# Side-chain swaps in a minibinder against a Bacteroidota ATP-binding protein

The binder covers a largely helical surface of an ATP-binding protein from Bacteroidota, where leucines and isoleucines lie among charged residues. A helical minibinder of 64 residues meets this surface mainly through its first and fourth helices. All structures and binding effects described here are computed, and none has been measured.

Target sequence: MNYSYKIPCRKEKLRDIRGFVKEVLNKHSISEIDVSTLVLAIDEVCANLIIHGHGCNPKDSIELEIKVAGDLRVEFNIIDSVDMFDISAYKEPKIEDVVRKQRKGGIGLILVKRIMDDIQIIKESKKNICRLTKKVELR

Starting binder: SKKKKLMKIIFEIIDLLGNKKLREAAKMVKKNPDEKSWKKFRKEFSKNGYDHEYLIEFLEKLMK

Each candidate makes one swap in the current lead, which is initially the starting binder, and is compared with it.

## 1. Lys2 to Val

Binder Lys2, in helix 1, rests against target Ile33 and forms salt bridges with target Asp34 and Glu137. Valine is predicted to impair binding. It touches target Glu32 and Ile33 but cannot pair with the acids, which probably explains the loss.

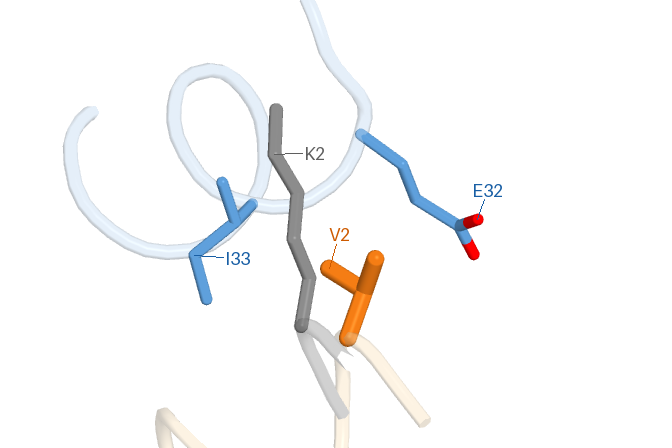
Lys2 to Val near target Glu32 and Ile33, with the old binder laid onto the new pose, the old side chain gray, the new one orange and target residues blue. Throughout, dashed lines are the polar contacts of just the one model drawn; the text goes by what most predictions agree on, which may be fewer bonds.

## 2. Lys2 to His

Histidine now replaces the same lysine, with its salt bridges to target Asp34 and Glu137. The swap is predicted to diminish binding. Only target Ile33 stays in contact, and binder Ile9 and Leu17 also lose partners. Short and mostly neutral, histidine seems a poor substitute for a long cation.

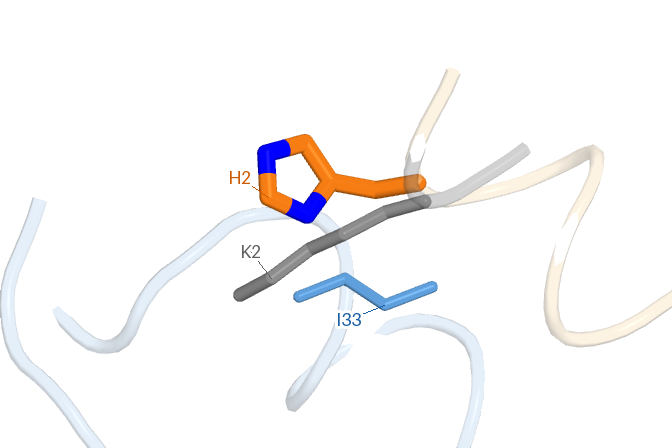
Lys2 to His beside target Ile33, with the old binder laid onto the new pose.

## 3. Phe58 to Val

In helix 4, binder Phe58 lies against target Ser36 and Leu40. Valine is predicted to improve binding, and this candidate becomes the current lead. Val58 keeps only target Leu40. Elsewhere, binder His52 gains a hydrogen bond to target Glu44, while binder Ile10 leaves target Leu111. Removing the ring may let the binder settle more favorably.

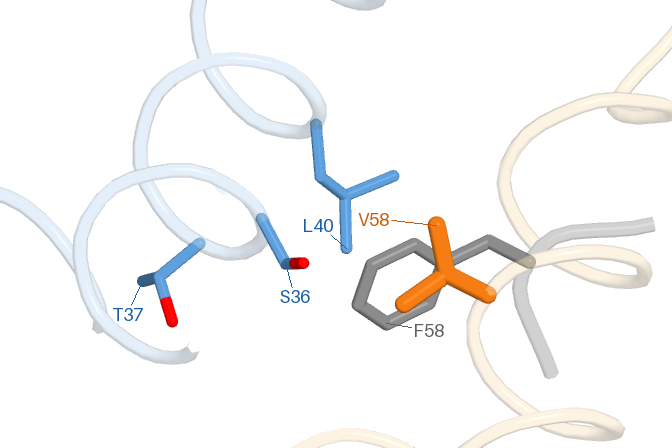
Phe58 to Val with target Ser36, Thr37 and Leu40.

## 4. Ile13 to Ala

Binder Ile13 projects from helix 1 toward target Ile107, Ile110, Leu111 and Arg114. Alanine is predicted to boost binding and is carried forward. It still meets target Ile110 and Leu111, and binder Ile9 and Ile10 now reach Leu111 too, suggesting that the larger residue held the helix away. Binder Tyr50 shifts from target Ile51 to Ile107.

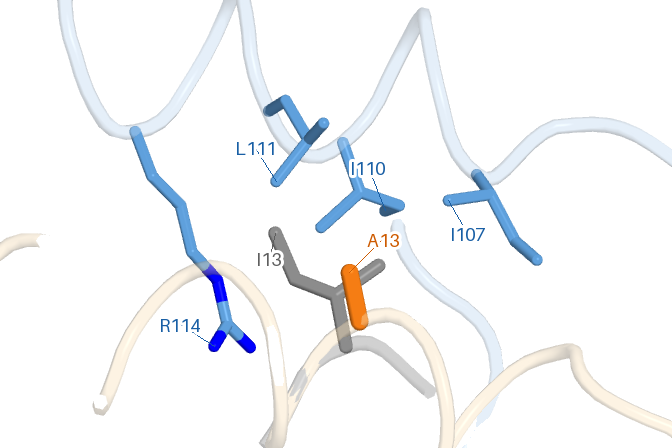
Ile13 to Ala among target Ile107, Ile110, Leu111 and Arg114.

## 5. Tyr54 to Trp

Binder Tyr54, in helix 4, spans target Arg18, Val39, Leu40 and Asp43. Tryptophan is predicted to be damaging. It retains these partners and adds target Lys22, but binder Tyr50 and Asp51 lose contacts. The wider ring may fit less well despite touching more.

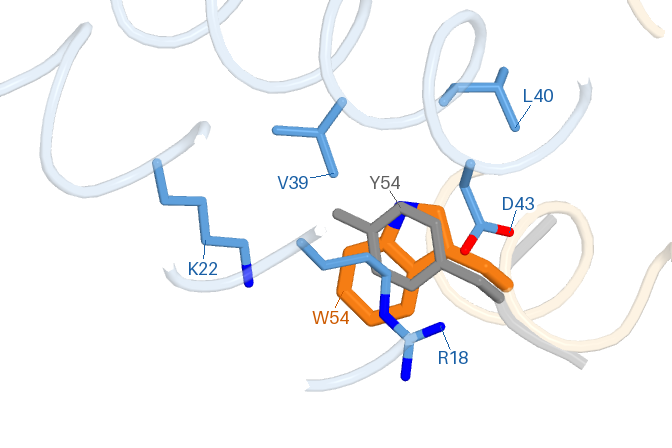
Tyr54 to Trp with target Arg18, Lys22, Val39, Leu40 and Asp43.

## 6. Tyr50 to Trp

Binder Tyr50 sits in the loop before helix 4 and touches target Ile107. Tryptophan is predicted to leave binding about the same, so the current lead stays. The indole keeps Ile107, leans on target Lys104 and hydrogen-bonds to its backbone. These additions bring no evident benefit.

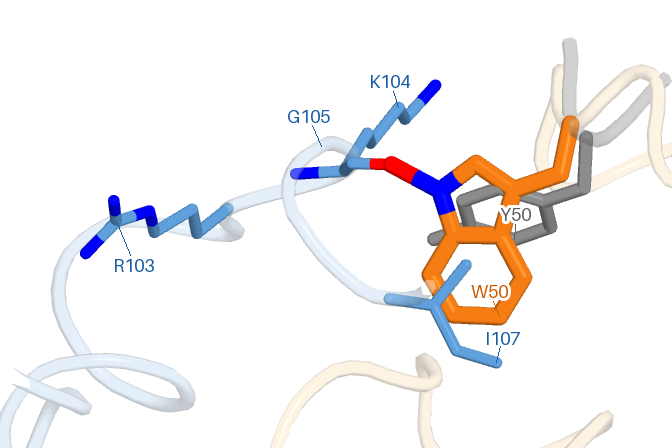
Tyr50 to Trp near target Lys104 and Ile107.

## 7. Leu55 to Tyr

From helix 4, binder Leu55 contacts target Leu40 and Leu111. Tyrosine is predicted to impair binding severely. It additionally reaches target Ile107, but binder Phe45 loses that residue, and the links from binder Asp51 and His52 to target Lys11 and Glu44 disappear. A long ring with a polar tip probably crowds this nonpolar site.

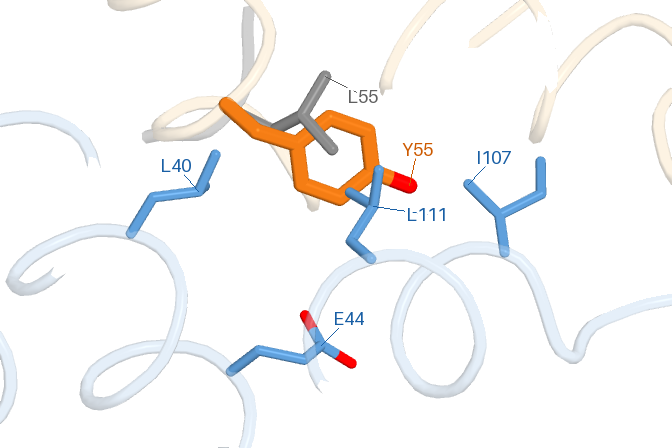
Leu55 to Tyr among target Leu40, Glu44, Ile107 and Leu111.

## 8. Ile9 to Glu

Binder Ile9, in helix 1, lies against target Leu111 and Arg114. Glutamate is predicted to be neutral and is not kept. It forms a salt bridge with Arg114 but gives up Leu111, and binder Ala13 loses target Ile110. The charge pair may simply offset the lost hydrophobic contact.

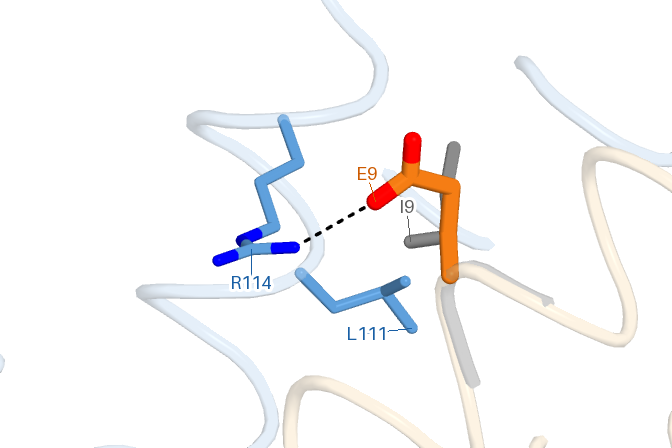
Ile9 to Glu beside target Leu111 and Arg114.

## 9. Asp51 to Asn

In the loop, binder Asp51 forms a salt bridge with target Lys11. With asparagine, predicted binding is essentially unchanged, and the current lead stands. Asn51 touches target Ala47 instead, and binder Tyr50 leaves target Ile107. The salt bridge therefore looks dispensable, and its loss is unlikely to explain other outcomes by itself.

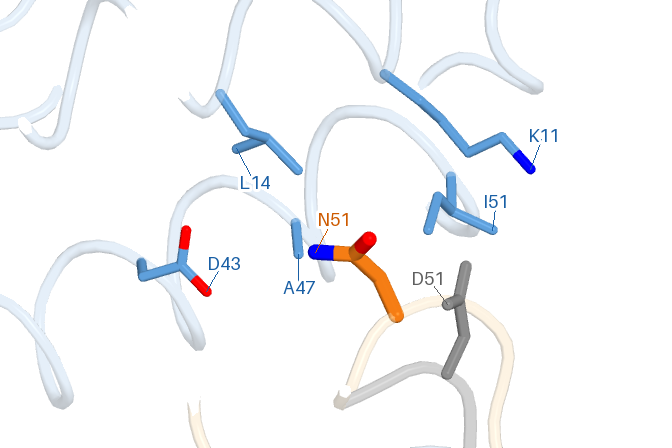
Asp51 to Asn near target Lys11 and Ala47.

## 10. Leu16 to Phe

Binder Leu16, in helix 1, nestles among target Glu92, Pro93, Val98 and Ile110. The swap is predicted to diminish binding. Phenylalanine holds only Pro93 and Ile110, perhaps because a flat, rigid ring follows this surface less well than a branched chain.

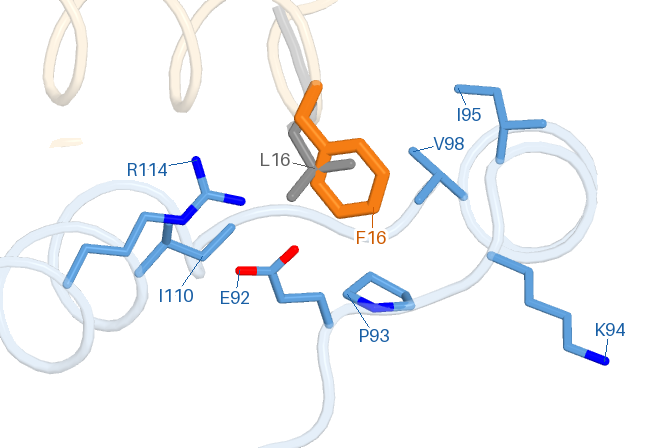
Leu16 to Phe with target Glu92, Pro93, Val98 and Ile110.

## 11. Ile10 to Leu

Binder Ile10, also in helix 1, meets target Leu111. Its isomer leucine is predicted to be highly damaging. The Leu111 contact persists, while binder Tyr50 and Asp51 lose target Ile107 and Lys11. Similar losses are harmless in candidate 9, so the contacts do not explain this drop; isoleucine's particular branching may matter.

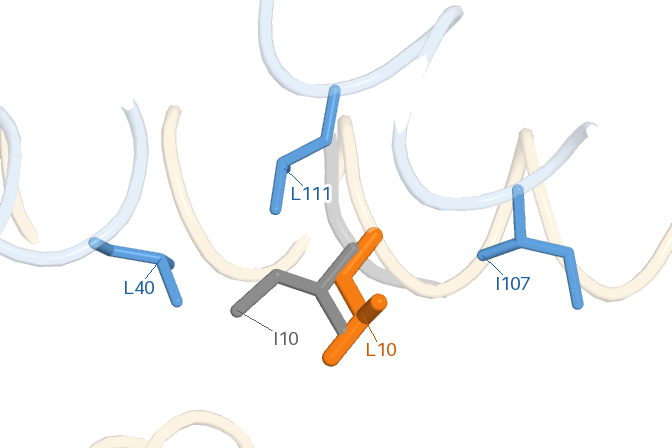
Ile10 to Leu near target Leu40, Ile107 and Leu111.

## 12. Arg23 to Tyr

Binder Arg23, in helix 2, has no lasting contact with the target. Tyrosine is predicted to make little difference and is not adopted. It too stays clear of the target, which probably accounts for the result, although contacts around target Ile107 and Ile110 shift.

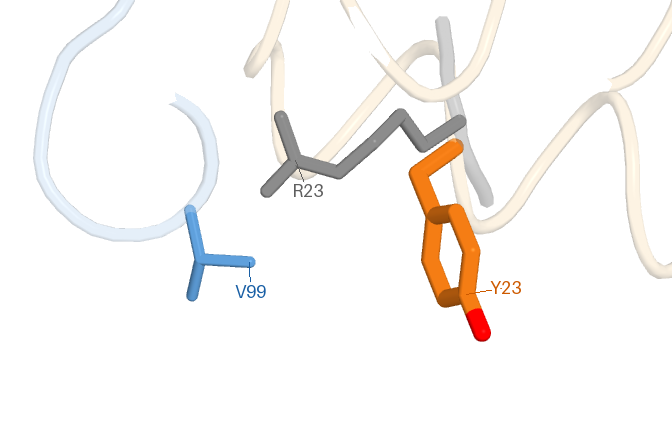
Arg23 to Tyr, with target Val99 shown.

## 13. Tyr54 to Ala

This swap removes the binder ring that covers target Arg18, Val39, Leu40 and Asp43. It is predicted to impair binding. Alanine reaches only Asp43, and binder Phe45 and Tyr50 lose target Ile107. New salt bridges from binder Glu53 and Lys61 to target Arg18 and Glu32 apparently cannot make up for the lost packing.

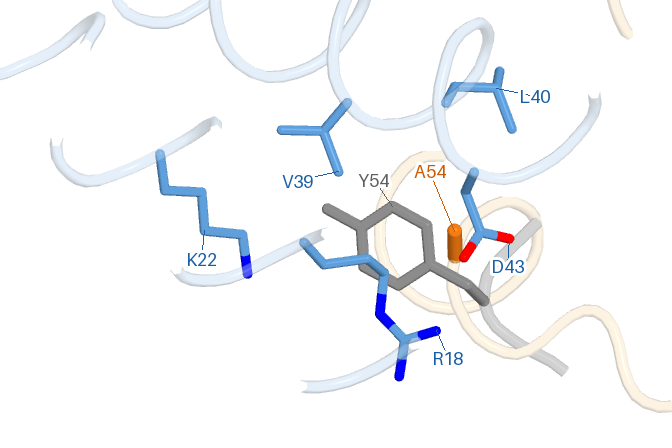
Tyr54 to Ala with target Arg18, Val39, Leu40 and Asp43.

## 14. Phe45 to Leu

Binder Phe45, in helix 3, leans on target Ile107. Leucine is predicted to be advantageous, making this candidate the current lead. Leu45 only grazes Ile107, which binder Asn48 now contacts. Binder Tyr50 moves off Ile107 and gains target Ala47, binder Lys3 meets target Ile33, and binder Asp51 loses its salt bridge. The smaller residue may give the adjoining loop room to reseat.

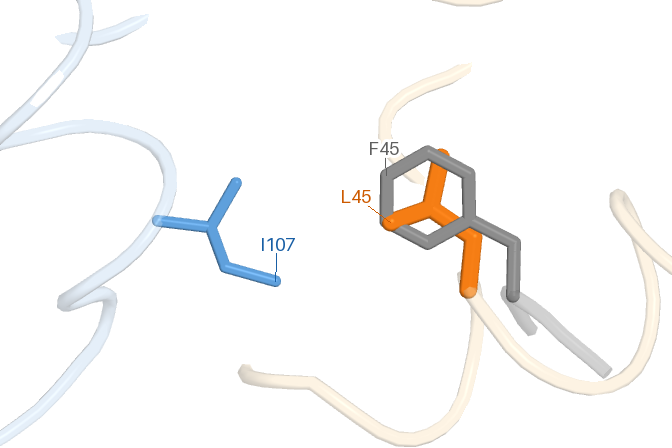
Phe45 to Leu beside target Ile107.

## 15. His52 to Asn

The binder's loop residue His52 hydrogen-bonds to target Glu44. Asparagine is predicted to diminish binding. It bonds to target Asp43 instead, while binder Asn48 loses target Ile107 and binder Tyr50 loses target Ala47 and Ile51. The change of partner plausibly pulls the loop out of place.

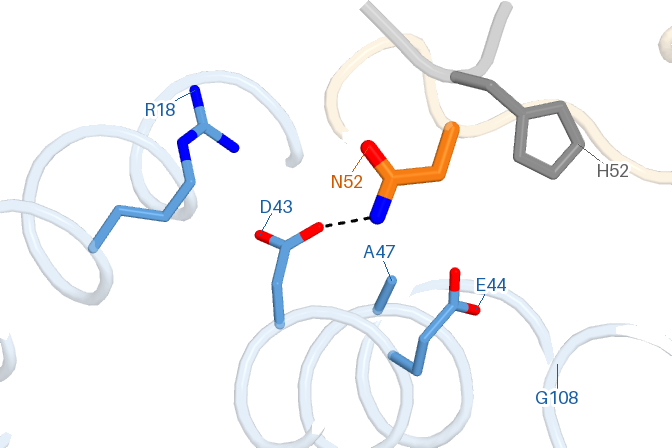
His52 to Asn near target Asp43, Glu44 and Ala47.

## 16. Tyr54 to His

Here a smaller, more polar ring replaces binder Tyr54 over target Arg18, Val39, Leu40 and Asp43. Histidine is predicted to impair binding greatly. It loses Asp43, and binder Asn48, His52 and Leu55 lose target Ile107, Glu44 and Leu111, respectively. With tryptophan and alanine also unfavorable, the site seems to favor tyrosine's size and chemistry together.

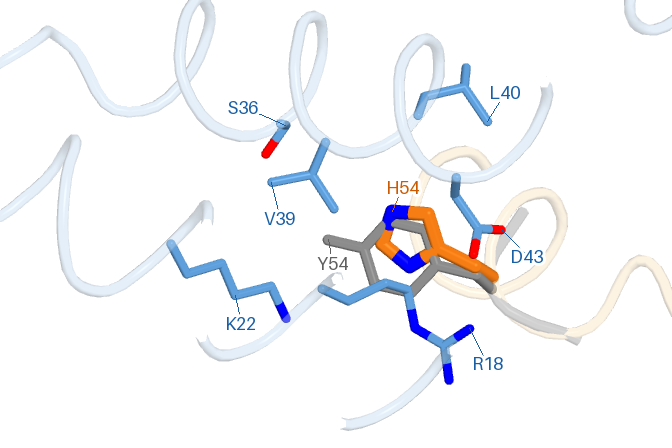
Tyr54 to His with target Arg18, Val39, Leu40 and Asp43.

## 17. Tyr50 to Ile

Binder Tyr50 now rests on target Ala47 and Ile51. Isoleucine is predicted to be tolerated without gain, and the current lead is retained. It keeps both partners and adds target Asn48 and His52, while the binder's own Asn48 leaves target Ile107. This loop position appears to accept varied hydrophobic shapes.

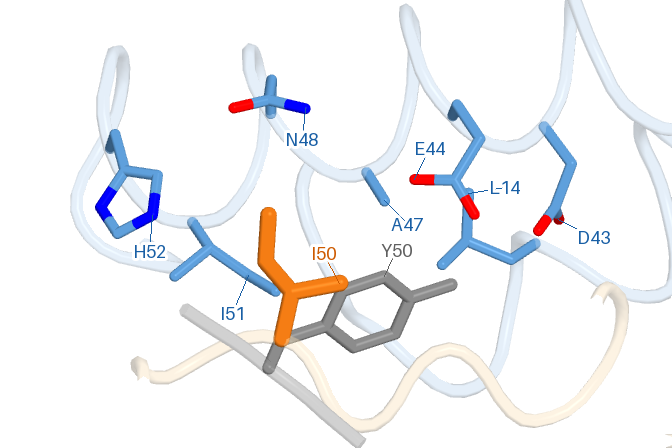
Tyr50 to Ile among target Ala47, Asn48, Ile51 and His52.

## The final design and what the target favors

The best design is candidate 14, which combines Phe58 to Val, Ile13 to Ala and Phe45 to Leu. It is predicted to bind far better than the starting binder, and its interface is modelled with confidence.

Final binder: SKKKKLMKIIFEAIDLLGNKKLREAAKMVKKNPDEKSWKKFRKELSKNGYDHEYLIEVLEKLMK

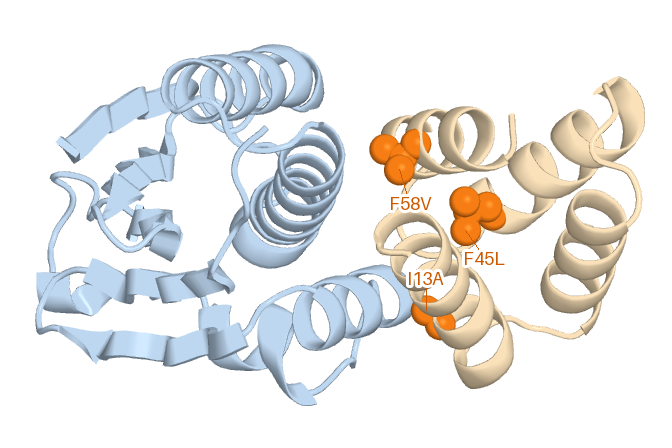
The final complex, with the target pale blue, the binder pale orange and side chains that differ from the start as orange spheres.

The predictions favor compact nonpolar side chains over target Leu40, Ile107, Ile110 and Leu111. On the binder, this means isoleucine at 10, alanine at 13, leucine at 45 and 55, and valine at 58. Every retained swap reduces bulk. Leucine is also preferred to phenylalanine at binder position 16, although it is not among the final design's main contacts.

Around this patch, the predictions favor binder Lys2 for target Asp34 and Glu137, binder His52 for target Glu44, and binder Tyr54 across target Arg18, Val39, Leu40 and Asp43. Binder Leu6 and Leu17 add hydrophobic contacts and Glu12 pairs with target Arg114, but these positions are untested. Binder positions 9, 23, 50 and 51 accept the swaps tried.

The predictions argue against aromatic rings at binder positions 16, 45, 55 and 58, loss of the charge at 2, and even conservative-looking swaps at 10, 52 and 54. On this surface, an added contact or salt bridge does not by itself mean stronger predicted binding.